Q: The target's only tryptophan sits in a loop beside a largely helical site. The protein is a Rop-like protein from Pseudomonadota, and the binder is a nanobody.

The target sequence is: MVDLTKEERAAITATMKRVALLMDEIGWATPLAELTEAQVRALIEEAVEGFREAMSDIARAQTPEVPF

The starting nanobody is: QLQLVESGGGLVQAGGSMRLSCAASGFIKRMEMGWHRQAPGKQRELVAKILPPFGDYDDSVKGRFTISRDNTKNTVYLQMNSLKVEDTAVYYCAAENVYLVGGPEYWGQGTQVTVSS

Predicted complex (target, then binder):
Amino acid sequence: MVDLTKEERAAITATMKRVALLMDEIGWATPLAELTEAQVRALIEEAVEGFREAMSDIARAQTPEVPF
Amino acid sequence: QLQLVESGGGLVQAGGSMRLSCAASGFIKRMEMGWHRQAPGKQRELVAKILPPFGDYDDSVKGRFTISRDNTKNTVYLQMNSLKVEDTAVYYCAAENVYLVGGPEYWGQGTQVTVSS
């Protein structure tokens, strides 16, 4: 399985922006081989969290609350 | 609240150049900054956006317009070259919080750009 939904593509785009802010703190000039284990873990965690939050936000925007 | 104030608009002949500025009242580091425009009778459309190192341009302005930002001045610029009559519009500065999905959160009042033939 490799096809992404429109929602997943949008969530990846939002996640890229968050990861970019973290890369700015690390420094875009940092060679990949010089990233520390902690920096790599932080990037992965930011990507996972960012994707989950973006998917949740997109789902909420598409599903209006139903009154009881 | 982040306030955005555009300047630099005016009348220019086709083929000319103009630079728009957008002064922000606060830090723009966590914001994706952009320029939108709205011509008479048309919907507002994205012109360019920037979140370093990423930048994106509408196809109609690629190669002619350049967006940039100066974090020390909390200012965003749109350099417009080779202007065409169809570039005539009100240009709006916009800011979108990177951590929120939903499009631009803050808008300026707009600055008029008029390109005469």
């Amino acid at each position: 399985m490799v096809d992404l939904t429109k929602e997943e593509r949008a969530a990846i785009t939002a996640t890229m922006k968050r990861v970019a802010l973290l890369m700015d703190e690390i420094g875009w000039a940092t060679p990949l081989a010089e990233l520390t284990e902690a920096q790599v873990r932080a990037l992965i965690e930011e990507a996972v969290e960012g994707f989950r939050e973006a998917m949740s936000d997109i789902a909420r925007a598409q599903t209006p609350e139903v009154p009881f | 609240q982040l306030q955005l104030v555009e300047s630099g608009g005016g009348l220019v002949q086709a083929g000319g150049s103009m630079r728009l500025s957008c002064a922000a009242s606060g830090f723009i580091k966590r914001m994706e900054m952009g320029w939108h425009r709205q011509a008479p009778g048309k919907q507002r459309e994205l012109v360019a956006k920037i979140l370093p190192p990423f930048g994106d341009y509408d196809d109609s302005v690629k190669g002619r317009f350049t967006i940039s930002r100066d974090n020390t001045k909390n200012t965003v610029y749109l350099q417009m070259n080779s202007l065409k009559v169809e570039d005539t519009a009100v240009y709006y500065c916009a800011a979108e919080n990177v951590y929120l999905v939903g499009g631009p959160e803050y808008w300026g009042q707009g600055t008029q750009v008029t390109v005469s033939s």

What are the comparisons based on?

A: Every structure and outcome comes from computational prediction, not measurement. Each variant is built on, and compared with, the running best. Numbering is sequential along each chain and follows no antibody scheme.

Q: The binder's V98, in CDR3, rests against the target's K17, R18 and L21. Does V98L bind more tightly or more loosely?

A: Far more loosely, by prediction. No reliable binding pose emerges, so there are no new contacts to interpret. Leucine may be too long for the space valine fills.

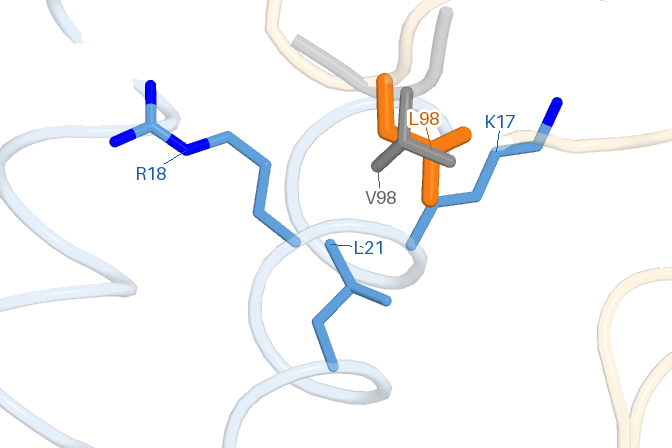
V98L is shown with the old side chain in gray, the new one in orange, and target residues K17, R18 and L21 in blue. In every panel, a dashed line is a polar contact in that particular model; the text counts only contacts that most of the models share.

Q: Would V98Y, replacing that same valine, leave the nanobody binding any differently?

A: Yes, predicted binding is much weaker, again without a dependable pose. Both larger side chains fare badly, which suggests that room is limited.

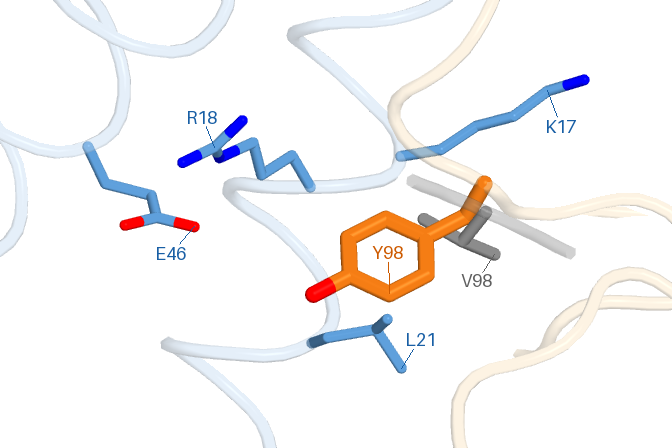
V98Y is shown with target residues K17, R18, L21 and E46.

Q: In CDR2, P53 lies against the target's tryptophan, W28. Is P53S predicted to bind more strongly?

A: No, far more weakly, and its placement is uncertain. Serine probably gives up both proline's backbone rigidity and its nonpolar contact with the aromatic ring.

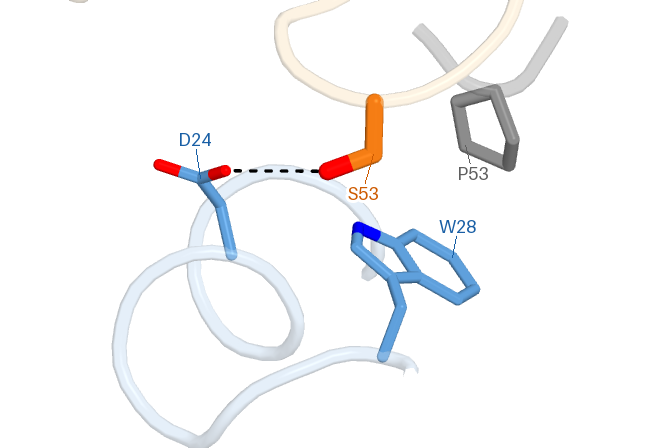
P53S is shown with target residues D24 and W28.

Q: E96 in CDR3 only grazes the target's K17. Would E96L lose grip?

A: No, its predicted grip stays about the same, and the substitution is not kept. L96 has no stable partner. Elsewhere, binder K29 and L51 reach target E25 and L21 respectively, and binder Y99 hydrogen-bonds to target E46. Binder R30 and F54 leave target L21 and M16, while binder K49 no longer neighbours the like-charged K17. These shifts may cancel out.

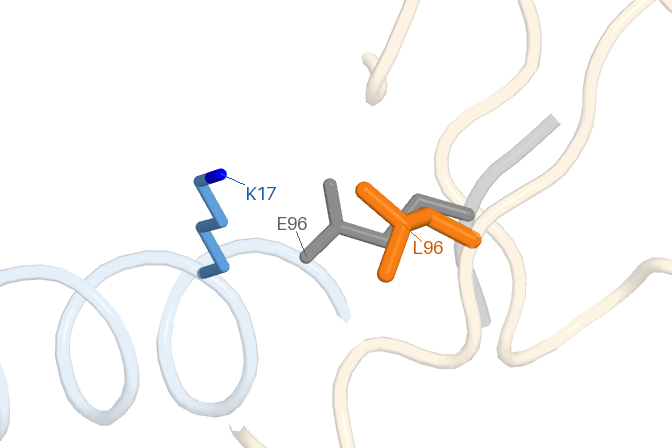
E96L is shown with target residue K17.

Q: Does P53I, replacing the proline against target W28, tighten or loosen binding?

A: It greatly loosens predicted binding and leaves no trustworthy pose. Being nonpolar is apparently not enough here.

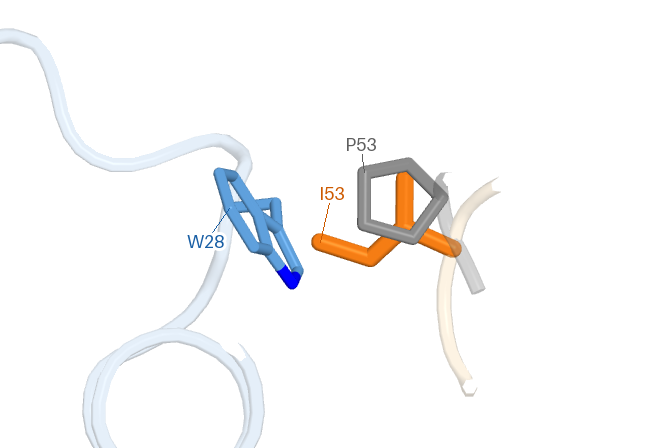
P53I is laid onto the earlier design's pose, with target residue W28.

Q: Would P53V, a smaller replacement at that W28 contact, bind any differently from the running best?

A: Yes, far more weakly in the prediction, with no settled pose. Since serine, isoleucine and valine all fall short, proline's ring or the loop shape it imposes probably matters.

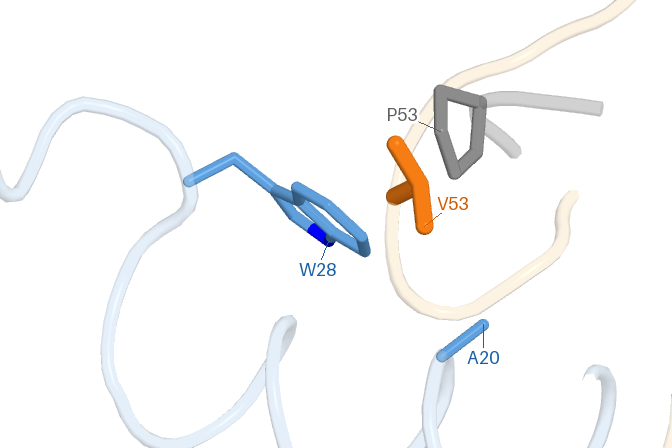
P53V is shown with target residues A20 and W28.

Q: F54 in CDR2 touches the target's M16 and A20. Is F54Y predicted to bind more strongly?

A: Yes, and it becomes the running best. Y54 touches the same residues, so these contacts alone do not explain the gain. Tyrosine keeps the ring and adds a hydroxyl capable of hydrogen bonding.

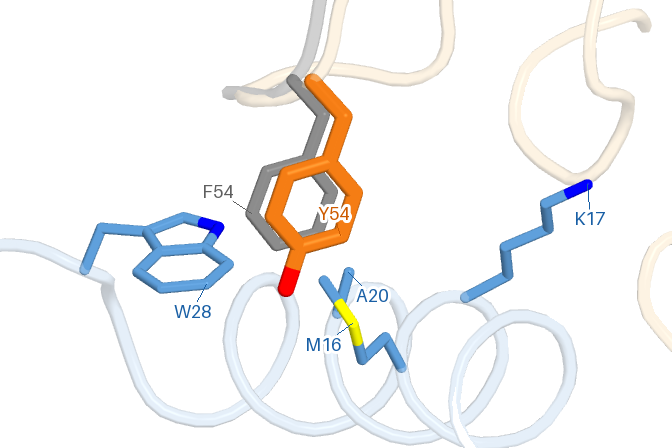
F54Y is shown with target residues M16, K17, A20 and W28.

Q: E105 in CDR3 has no lasting contact with the target. Would E105A loosen the grip?

A: No, the predicted grip tightens, and A105 is carried forward with Y54. Alanine has no lasting contact either, so the cause is unclear. An indirect effect on charge or loop shape is possible.

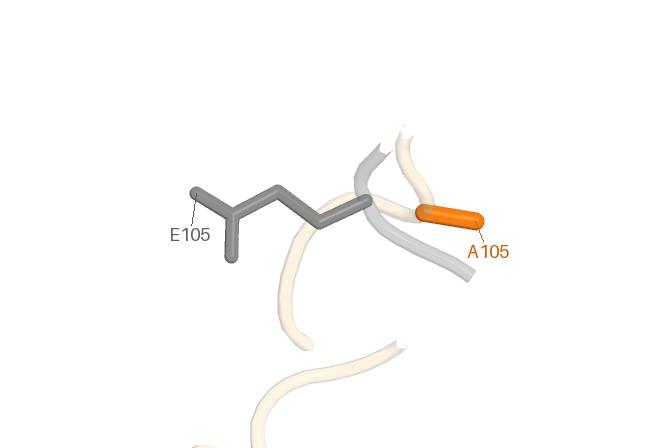
E105A is shown with no target residue near enough to draw.

Q: L100 in CDR3 also lacks a steady partner. Does L100R bind more tightly or more loosely?

A: More tightly, by prediction, and it joins the running best. R100 forms a salt bridge with target D57, and binder V101 gains a backbone hydrogen bond to that same residue. Together these seem to outweigh any repulsion from the target's nearby R60.

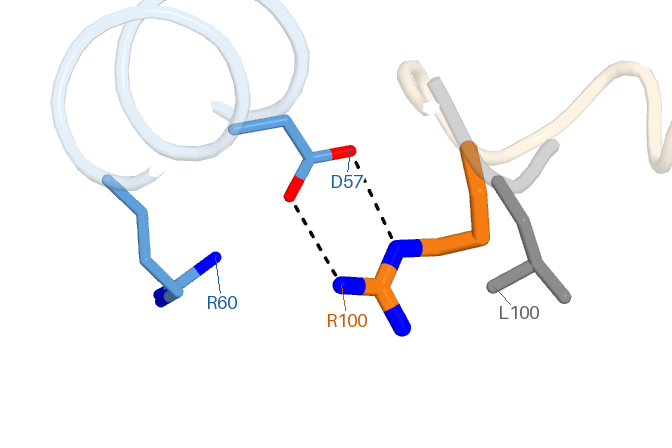
L100R is shown with target residues D57 and R60.

Q: Would Y54F, restoring the phenylalanine, make any difference now?

A: In the running best, Y54 touches target M16 and A20 and now also hydrogen-bonds to the M16 backbone. Reverting it weakens predicted binding. F54 keeps the packing but loses that bond, which points to the hydroxyl as useful.

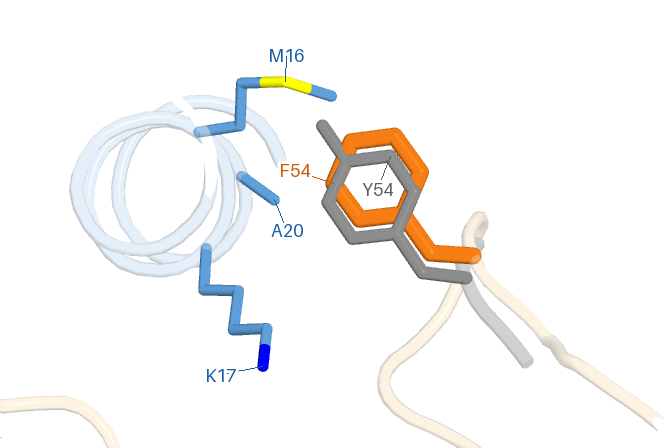
Y54F is shown with target residues M16, K17 and A20.

Q: Besides its backbone bond, V101 in CDR3 sits against target A54 and D57. Is V101I predicted to bind more strongly?

A: No, far more weakly. I101 keeps the bond and the A54 contact, but trades packing against D57 for target A14 and I58. The extra bulk may strain the fit, even though it reaches more residues.

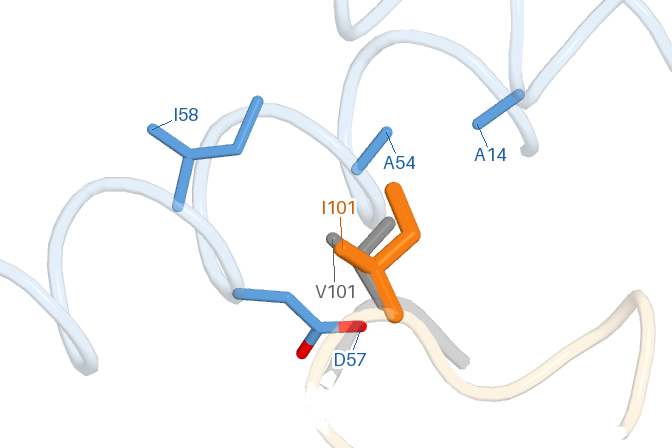
V101I is shown with target residues A14, A54, D57 and I58.

Q: The binder's R100 pairs with target D57, close to R60. Would R100S lose grip?

A: Yes, its predicted grip loosens greatly. Serine finds no stable contact, and V101's backbone bond to D57 disappears too. As leucine also lacks these interactions, arginine's charge and reach probably anchor this stretch of loop.

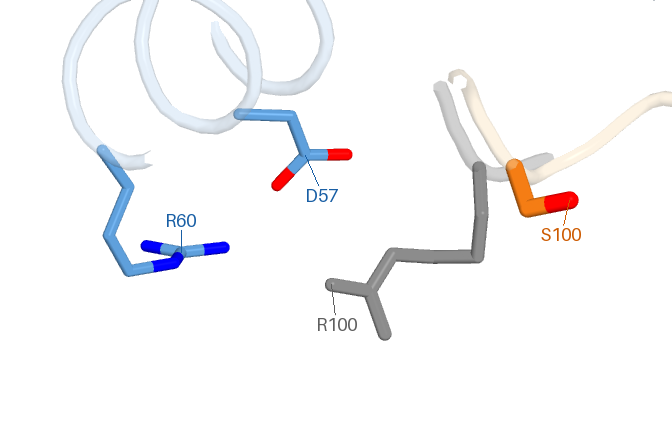
R100S is shown with target residues D57 and R60.

Q: V101A shortens the valine lying against target A54 and D57. Is binding tighter or looser?

A: Looser, as modelled. A101 retains the backbone bond and touches A54, but no longer packs against D57. Valine seems the best size of those tried, with shrinking less costly than growing.

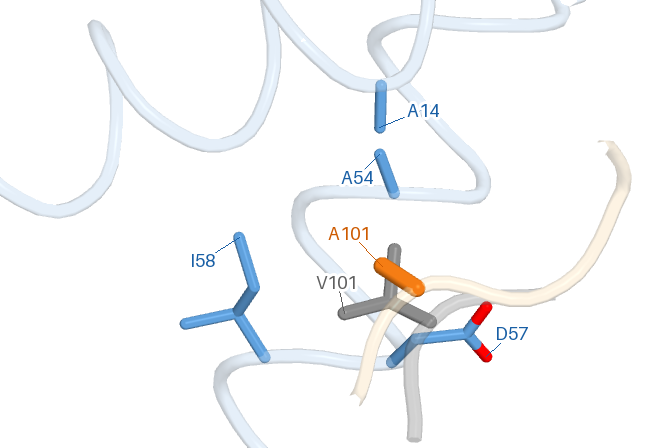
V101A is shown with target residues A14, A54, D57 and I58.

Q: Y99 in CDR3 leans on target R18 and L21. Would Y99I bind any differently?

A: Yes, it is predicted to bind much more weakly. I99 touches R18 and makes a backbone hydrogen bond to it, but loses L21. Binder Y54 also loses its bond to M16, and V98 its contact with R18. The broad ring may help seat the surrounding interface.

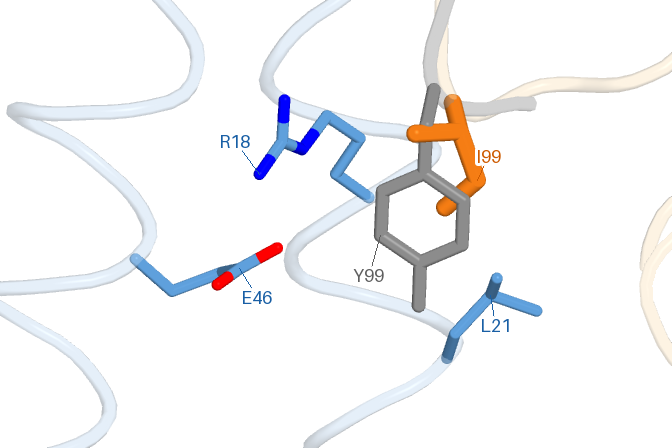
Y99I is shown with target residues R18, L21 and E46.

Q: In the running best, K29 in CDR1 forms a salt bridge with target D24. Is K29H predicted to bind more strongly?

A: No, more weakly. H29 merely brushes target L21. Histidine is shorter and mostly uncharged at neutral pH, which probably costs the bridge.

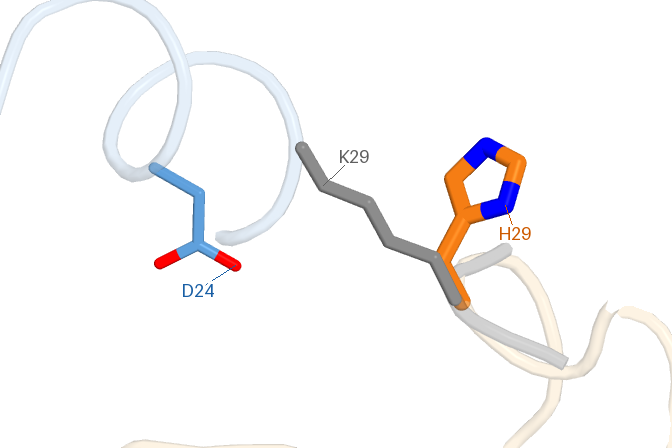
K29H is shown with target residue D24.

Q: Y54I replaces the tyrosine that covers target M16 and A20 and bonds to the M16 backbone. Would the grip loosen?

A: Yes, greatly, in the prediction. I54 makes no stable contact, and the interface shifts. Binder K29 forms a salt bridge with target E25, binder P52 meets target D24, and binder Y99 hydrogen-bonds to target E46, while binder R30 leaves L21. Isoleucine lacks both ring and hydroxyl, and each probably contributes.

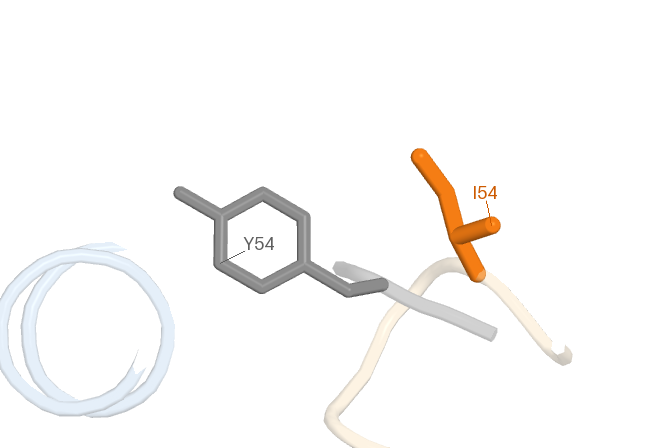
Y54I is shown with the old binder laid onto the new pose and no target residue near enough to draw.

Q: Which design ranks best overall?

A: The one carrying F54Y, E105A and L100R. Its predicted binding is far better than the starting nanobody's, with moderate confidence in the modelled interface.

Its sequence is: QLQLVESGGGLVQAGGSMRLSCAASGFIKRMEMGWHRQAPGKQRELVAKILPPYGDYDDSVKGRFTISRDNTKNTVYLQMNSLKVEDTAVYYCAAENVYRVGGPAYWGQGTQVTVSS

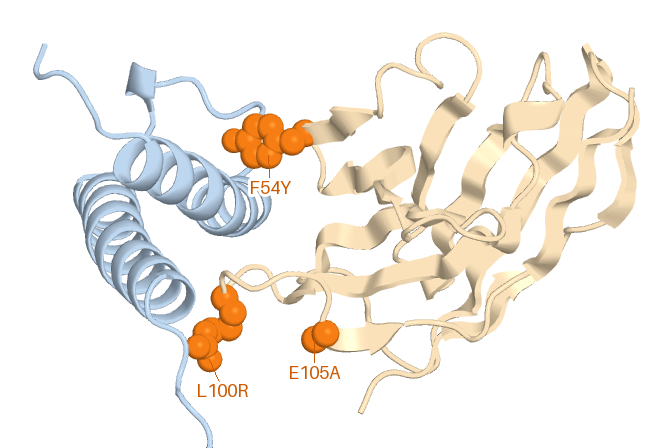
The whole final complex is shown with the target in pale blue, the binder in pale orange, and side chains that differ from the start as orange spheres.

Q: What does this target want from a binder?

A: The predictions favor closely fitted packing supported by polar anchors. In CDR2, that means proline at 53 against target W28, and tyrosine at 54 over M16 and A20, with its hydroxyl available to the backbone. In CDR3, they favor valine at 98 against target K17, R18 and L21, tyrosine at 99 against R18 and L21, and valine at 101 against A54 and D57.

Long, positive side chains suit the target's aspartates, with binder K29 meeting D24 and R100 meeting D57. Alanine is preferred to glutamate at 105, though no direct contact explains why. The predictions argue against enlarging either valine, shrinking V101, replacing P53, removing the rings at 54 and 99, or giving up the salt bridges at 29 and 100.